Q: The target is a histidine kinase/HSP90-like ATPase domain-containing protein from Streptomyces, possibly just one domain of it.

Target sequence: MEYVNLDAQVGDLSGVLDPARYLSHLPSISGDLPPGARAFATDVDHYDFRSRRCVKDLTLRAVRGAGGEEMEVEFQHNCWKHDQDLLIRYTGVSSFVIDPADEDRGTDLGAVILDEILPHKDGCSHEIACWDGTLTLVCRDLQATWTETTCSSES

Starting nanobody, numbered sequentially along the chain: QVQLQESGGGLVQAGGSLRLSCAASGGPITSFIMGWFRQAPGKEREFVAASNWLGRKAYYADSVRGRFTISRDNAKNTVYLEMNSLKPEDTAVYYCAALDGGYSDVTSEEDYDFWGQGTQVTVSS

Modelled complex:
């Protein structure tokens, strides 16, 4: 990631997650993002770690349409923070890379750490860091949809 | 809802050792900075140690550095505080806490989102 910092330091503690450089940079690039990517990246909840619509801690559930120009990436909620699932539909996909930390896991990348959306000549790039791997896409645009769910594990 | 439960406290003689455990449920500890705080009778709660999201780095209060070690077992969803060379001034209720903030002051109790009930550690001379 260029701006999102996955290894920031607070005192002597390193490995702190810090999106602040991305957030300060975002106003200067948001006009260059495709409309769907812009709406998603600039959502005030996106990097608010305590928000129910922050991407941090969602679990990658499915990747559909790999190798095609249209793809869907689906994230499952967790009931300790989230009460909604996230579906991202990518259109005009020109690049897709999945890099699992363990080759036996396939698309089982675990929970999302943070993501980064940047302008690209083909539209935008989206890098999603997870605990057990990384997804990186280049696409014309993306559309993120949150779907309400019920948290049966609360009982 | 994330719940934290401390265990392993007790009575120990000065110079002795204890290991505290903090079992988490309802959410994975890999989502949090995990911290230990303590409160001696008549004193404010004070920072002891914090561990980053992966458990590879730690930060310690000066009073415990070199004697205490924070660690994690992500598979057991548990955080530990290994306490060695214990002193009577280490007598306190020890609390486990979880922080789901980004760039935050890991020593400030106000920034921590979830707390355990505490476990008593008593060090006799």
């Amino acid at each position: 990631m260029e701006y999102v910092n996955l290894d920031a330091q607070v005192g002597d503690l390193s490995g702190v997650l810090d999106p602040a450089r991305y957030l300060s940079h975002l106003p200067s690039i948001s006009g260059d993002l495709p409309p769907g990517a812009r709406a998603f990246a600039t959502d005030v909840d996106h990097y608010d770690f305590r928000s129910r619509r922050c991407v941090k801690d969602l679990t990658l559930r499915a990747v559909r349409g790999a190798g095609g120009e249209e793809m869907e990436v689906e994230f499952q909620h967790n009931c300790w923070k989230h009460d909604q699932d996230l579906l991202i539909r990518y259109t005009g996909v020109s690049s897709f890379v999945i890099d699992p930390a363990d080759e036996d896991r396939g698309t089982d990348l675990g929970a999302v750490i943070l993501d980064e959306i940047l302008p690209h000549k083909d539209g935008c790039s989206h890098e999603i860091a997870c605990w057990d791997g990384t997804l990186t896409l280049v696409c014309r645009d993306l559309q993120a949809t949150w779907t309400e769910t019920t948290c049966s594990s609360e009982s | 809802q994330v719940q934290l439960q401390e265990s392993g406290g007790g009575l120990v003689q000065a110079g002795g050792s204890l290991r505290l455990s903090c079992a988490a449920s309802g959410g994975p500890i890999t989502s949090f900075i995990m911290g230990w705080f303590r409160q001696a009778p008549g004193k404010e709660r004070e920072f002891v140690a914090a561990s980053n999201w992966l458990g590879r780095k730690a930060y310690y209060a000066d009073s415990v550095r070199g004697r205490f070690t924070i660690s994690r077992d992500n598979a057991k969803n548990t955080v530990y505080l290994e306490m060695n060379s214990l002193k009577p001034e280490d007598t306190a209720v020890y609390y486990c806490a979880a922080l789901d903030g980004g760039y935050s002051d890991v020593t400030s109790e106000e920034d921590y989102d979830f707390w355990g009930q505490g476990t008593q550690v008593t060090v006799s001379s």

Where is the binding site?

A: It spans the target's strand around Leu13 to Val16 and loops bearing Arg50, Lys56, Trp80 and Trp131. All structures and binding outcomes here are computed, not measured.

Q: The binder's Phe32, in CDR1, rests on target Trp80, while Gly102, in CDR3, grazes Val16, Leu17 and Phe49. Does glycine in place of Phe32, with phenylalanine in place of Gly102, improve predicted binding?

A: No, it makes it much worse, and no reliable pose emerges. Losing the aromatic contact may matter, but either mutation could be responsible.

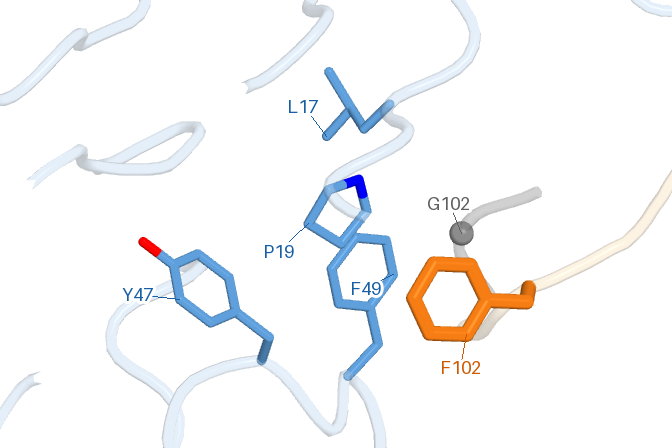
Phenylalanine in place of Gly102 near target Leu17, Pro19, Tyr47 and Phe49, with old side chains gray, new ones orange and target residues blue. Dashes in these pictures mark polar contacts in a single prediction; the discussion ignores those that don't recur across predictions.

Q: With histidine in place of Phe32 and glycine in place of Ser104, a CDR3 residue that brushes target Val10, is the design predicted to bind worse?

A: Yes, far worse, with an uncertain pose. Histidine is smaller and more polar than phenylalanine and may suit Trp80 less, while glycine could loosen CDR3.

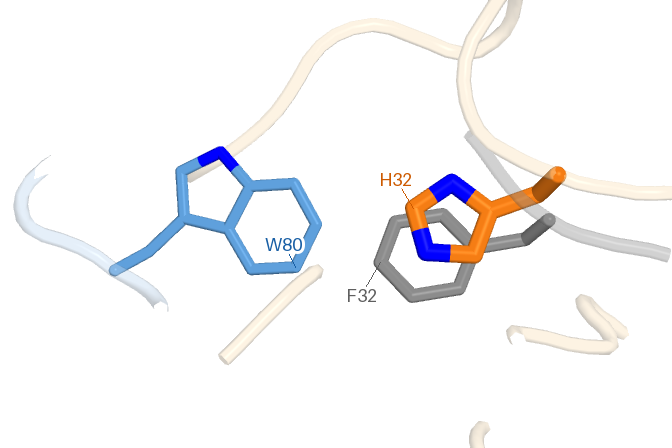
Histidine in place of Phe32, beside target Trp80.

Q: Binder Gly27 skims target Trp80, and Tyr59, in CDR2, lies against Asp12 and Leu13. With glutamate in place of Gly27 and serine in place of Tyr59, is the modelled complex more or less stable?

A: Much less stable, and the binder has no dependable placement. Serine probably cannot cover Leu13 as a ring does, though the glutamate may also interfere.

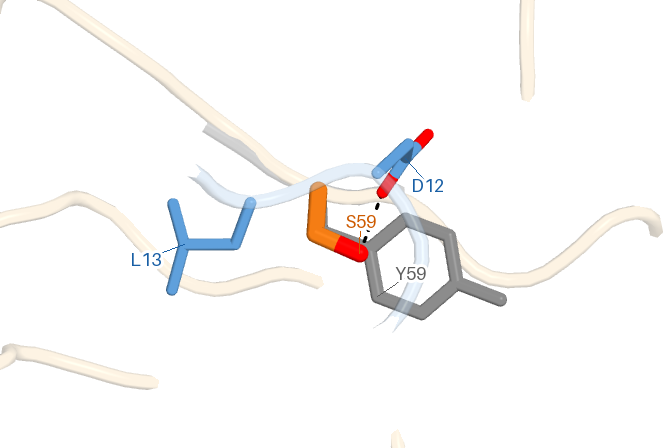
Serine in place of Tyr59, near target Asp12 and Leu13.

Q: Binder Pro28 sits on target Trp80, and Leu54 on Trp131. Is predicted binding preserved, improved or reduced with valine in place of Pro28 and isoleucine in place of Leu54?

A: Reduced. Ile54 still meets Trp131, but Val28 makes no lasting contact. Proline's rigid ring may fit Trp80 better, although the mutations aren't separated.

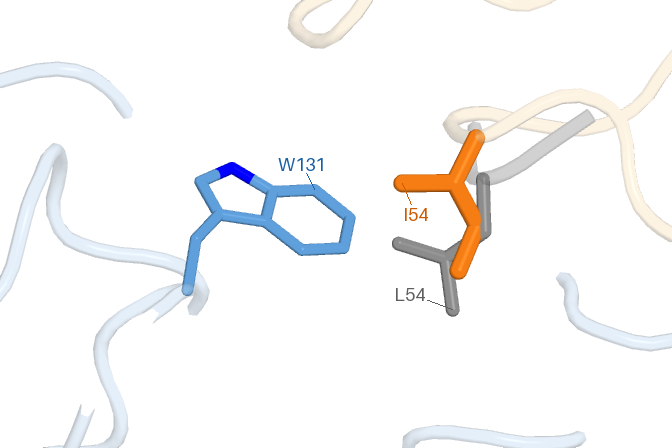
Isoleucine in place of Leu54, beside target Trp131.

Q: Binder Ser31 hydrogen-bonds to target Lys56 and Asp57 and touches Trp80. Tyr103 pairs backbones with target Leu17 and leans on Asp18. Should I expect asparagine in place of Ser31, with tryptophan in place of Tyr103, to change binding?

A: Yes, greatly for the worse, and the predicted pose is unreliable. Both side chains grow, perhaps crowding closely fitted hydrogen bonds.

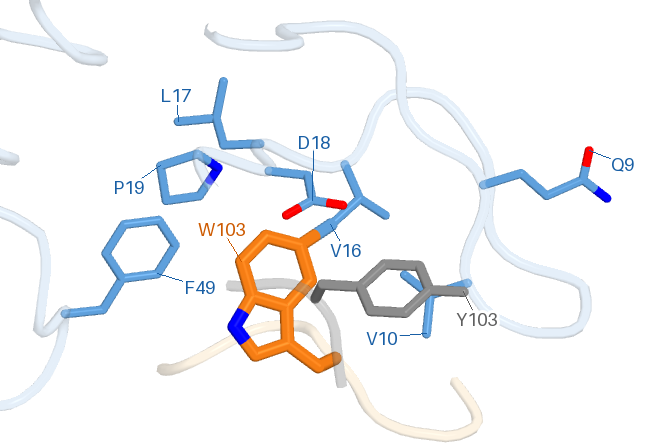
Tryptophan in place of Tyr103, near target Val10, Leu17, Asp18 and Pro19.

Q: Does leucine in place of Gly102, with arginine in place of Tyr103, improve predicted binding at the same target patch around Leu17?

A: No, it makes it worse. Arginine might seem a match for target Asp18, but without a trustworthy pose, contacts cannot explain the result.

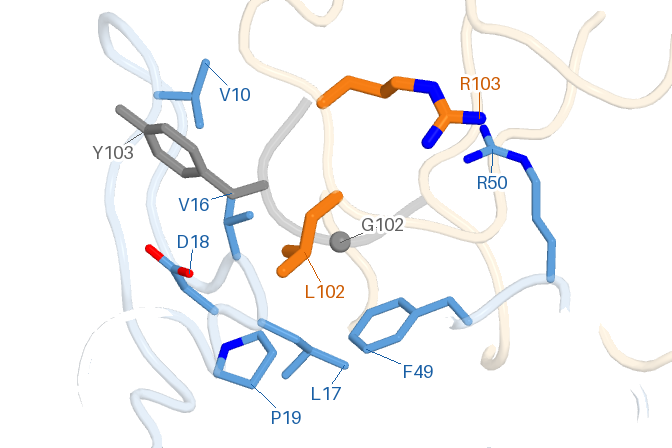
Leucine in place of Gly102 and arginine in place of Tyr103, overlaid on the earlier pose near target Leu17, Asp18 and Phe49.

Q: Binder Thr30 just reaches target Trp131, and Gly101 grazes Phe49 and Arg50. Is a design with arginine in place of Thr30 and alanine in place of Gly101 expected to bind worse?

A: No, far better, and it becomes the running best. Arg30 lies along Trp131 and forms a salt bridge with target Asp132, while CDR2 shifts toward target Gly15. Ala101 adds no contacts but may stiffen CDR3, so the credit is unresolved.

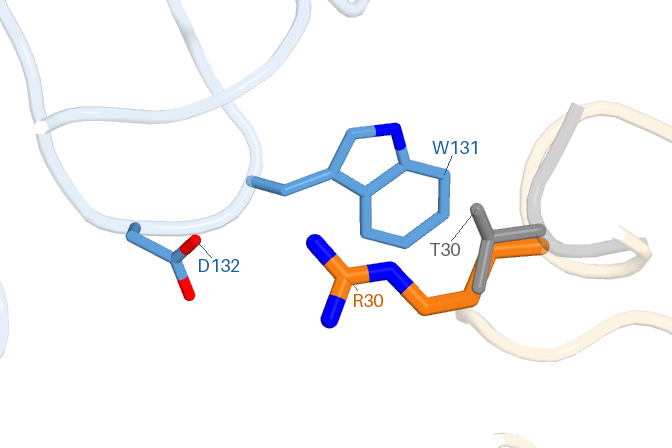
Arginine in place of Thr30, near target Trp131 and Asp132.

Q: Binder Gly102 still hardly meets the target, and Asp105 has no steady contact. With tryptophan in place of Gly102 and glycine in place of Asp105, is the modelled complex more or less stable?

A: Much less stable. Trp102 reaches target Pro19, Ala20, Leu23 and Phe49 and hydrogen-bonds to Tyr47's backbone, but Arg30's salt bridge disappears. The new contacts don't explain the drop; perhaps Asp105 supports the loop's shape.

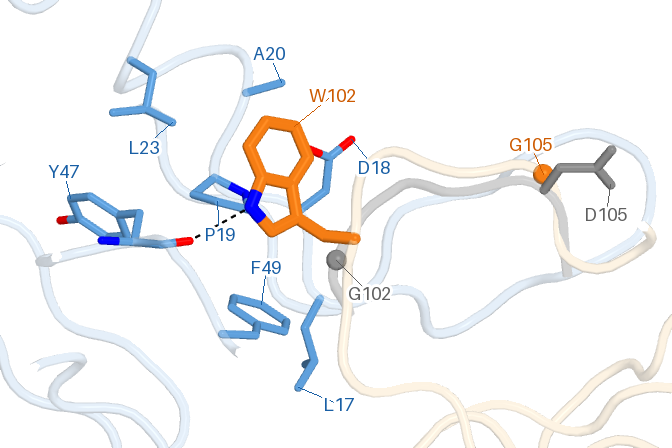
Tryptophan in place of Gly102 and glycine in place of Asp105, with target Pro19, Ala20, Leu23, Tyr47 and Phe49.

Q: Binder Ser31 keeps its hydrogen bonds, and Tyr103 now also touches target Val10. Is predicted binding preserved, improved or reduced with aspartate in place of Ser31 and phenylalanine in place of Tyr103?

A: Sharply reduced, with no credible pose. Aspartate could repel target Asp57, though the missing tyrosine hydroxyl may count too.

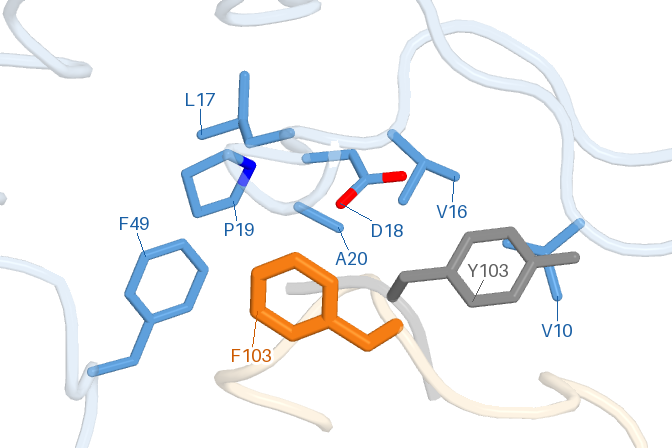
Phenylalanine in place of Tyr103, near target Val10, Leu17 and Asp18.

Q: Binder Arg30 engages target Trp131 and Asp132, while Gly55 skims Ser14 and Gly15. Should I expect lysine in place of Arg30, with proline in place of Gly55, to change binding?

A: Yes, a large loss is predicted. Lys30 keeps Trp131 but loses the salt bridge. Pro55 makes no steady contact and may distort CDR2, since neighbouring Leu54 and Arg56 lose contacts with the target.

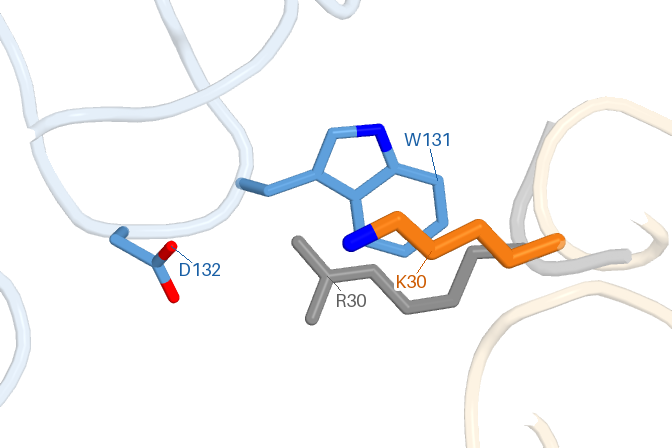
Lysine in place of Arg30, near target Trp131 and Asp132.

Q: Binder Val106 nestles against target Val10 and Leu13. Does isoleucine in place of Val106, with aspartate in place of the lightly touching Gly102, improve predicted binding?

A: No, it makes it much worse. Ile106 keeps both contacts, while Asp102 lands on target Pro19 and Phe49, close to Asp18. A negative charge probably fits poorly between nonpolar groups and another acid. CDR2 also loses hydrogen bonds to target Ser14.

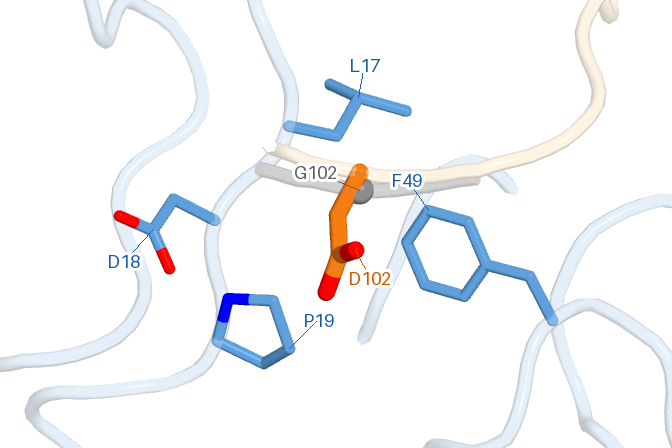
Aspartate in place of Gly102, near target Asp18, Pro19 and Phe49.

Q: Binder Asn52, in CDR2, touches target Leu13 and hydrogen-bonds to Gly15's backbone. With alanine in place of Asn52, is the design expected to bind worse?

A: No, better, making it the running best. Ala52 fits against target Leu13, Gly15 and Val16, and binder Trp53 gains Val16, Leu17 and Phe49. A small nonpolar side chain seems to let CDR2 settle closer, outweighing the loss of that hydrogen bond and Arg30's salt bridge.

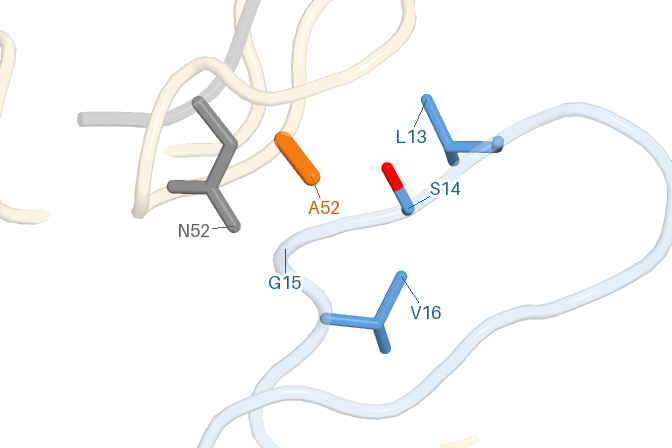
Alanine in place of Asn52, beside target Leu13, Ser14, Gly15 and Val16.

Q: Binder Gly102 now brushes only target Phe49, and Ser108 has no lasting contact. With tryptophan in place of Gly102 and glycine in place of Ser108, is the modelled complex more or less stable?

A: More stable, so this becomes the running best. Trp102 again covers target Pro19, Ala20, Leu23 and Phe49 and hydrogen-bonds to Tyr47's backbone, while Gly108 makes no steady contact. Burying that nonpolar patch plausibly helps, but the same tryptophan appeared in a much poorer design. Keeping Asp105, or having Ala52 or Gly108, may make the difference.

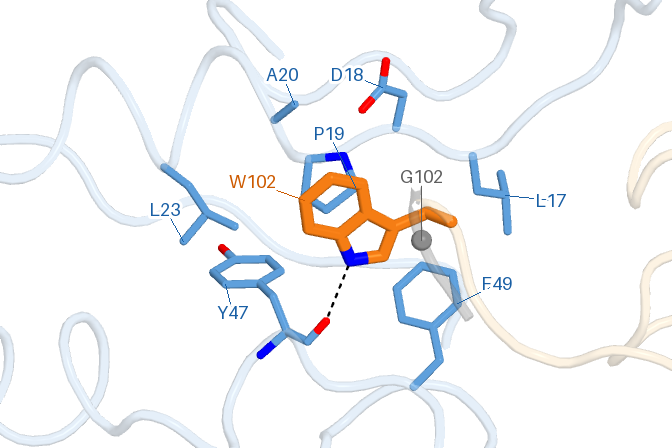
Tryptophan in place of Gly102, with target Pro19, Ala20, Leu23, Tyr47 and Phe49.

Q: Binder Lys57 forms a salt bridge with target Asp12 and backbone hydrogen bonds with Ser14, while Ser104 grazes Arg50. Is predicted binding preserved, improved or reduced with arginine in place of Lys57 and aspartate in place of Ser104?

A: Preserved, and the running best stays. Arg57 keeps the backbone bonds but loses the salt bridge, while Asp104 gains one with target Arg50. The two may cancel.

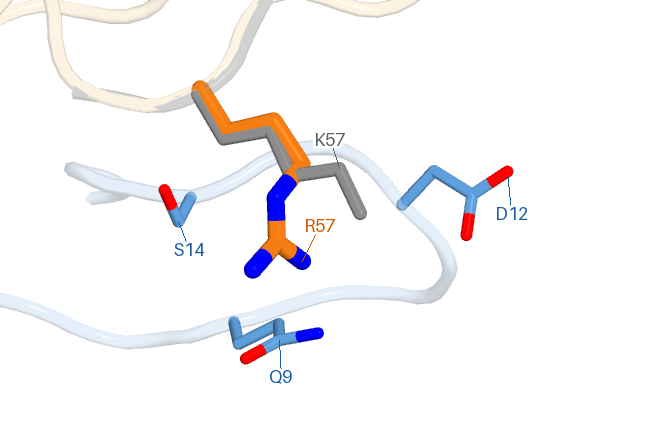
Arginine in place of Lys57, near target Asp12 and Ser14.

Q: Binder Asp100 touches target Phe49 and forms salt bridges with Lys56 and Lys81, but sits near Asp57. Should I expect glutamine in place of Asp100 to change binding?

A: No, predicted binding stays about level, so Asp100 remains. Gln100 rests on target Arg50, and binder Tyr103 gains a hydrogen bond there. These contacts and relief from repulsion may offset the lost salt bridges.

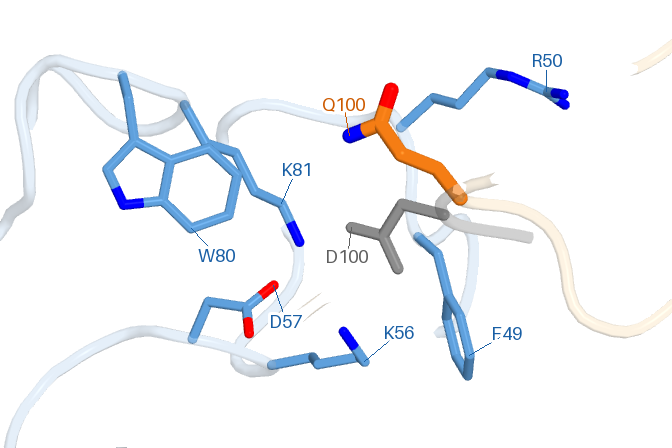
Glutamine in place of Asp100, with target Phe49, Arg50, Lys56, Asp57 and Lys81.

Q: Which design is best overall?

A: The one carrying Arg30, Ala52, Ala101, Trp102 and Gly108. It is predicted to bind far better than the start, with a confidently modelled interface.

Its sequence: QVQLQESGGGLVQAGGSLRLSCAASGGPIRSFIMGWFRQAPGKEREFVAASAWLGRKAYYADSVRGRFTISRDNAKNTVYLEMNSLKPEDTAVYYCAALDAWYSDVTGEEDYDFWGQGTQVTVSS

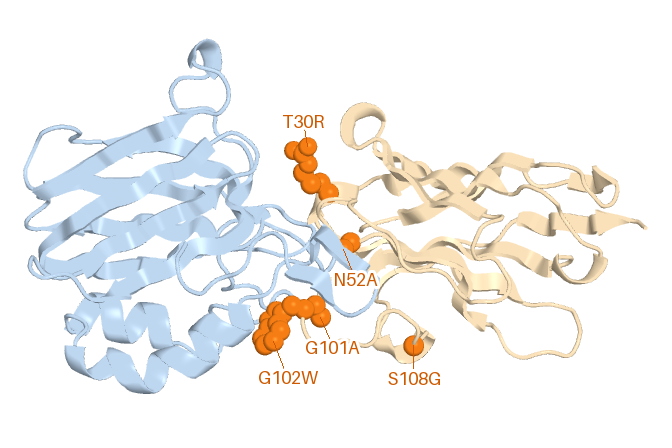
The final complex, with the target pale blue, the binder pale orange and side chains that differ from the start as orange spheres.

Q: What does this target want from a binder?

A: The predictions favor covering its exposed nonpolar groups. Binder Pro28 and Phe32 supply rings for target Trp80, while Arg30 and Leu54 offer long or hydrophobic side chains to Trp131. A small Ser31 fits beside target Lys56 and Asp57.

In CDR2, the clearest single lesson is a small nonpolar residue at 52, apparently letting Trp53 and neighbouring backbone meet the target's strand, with Tyr59 covering Leu13. In CDR3, tryptophan at 102 can fill the patch by target Pro19 and Phe49, depending on the accompanying residues.

Binder Arg56, Lys57 and Arg65 complement target Asp7 and Asp12, and binder Asp113 pairs with Arg50, but the salt bridges at 30 and 100 look dispensable.

The predictions argue against acids at binder positions 31 or 102, proline at 55, glycine at 105, and replacing Pro28, Phe32, Tyr59 or Tyr103. All those warnings come from paired mutations, so individual blame remains uncertain.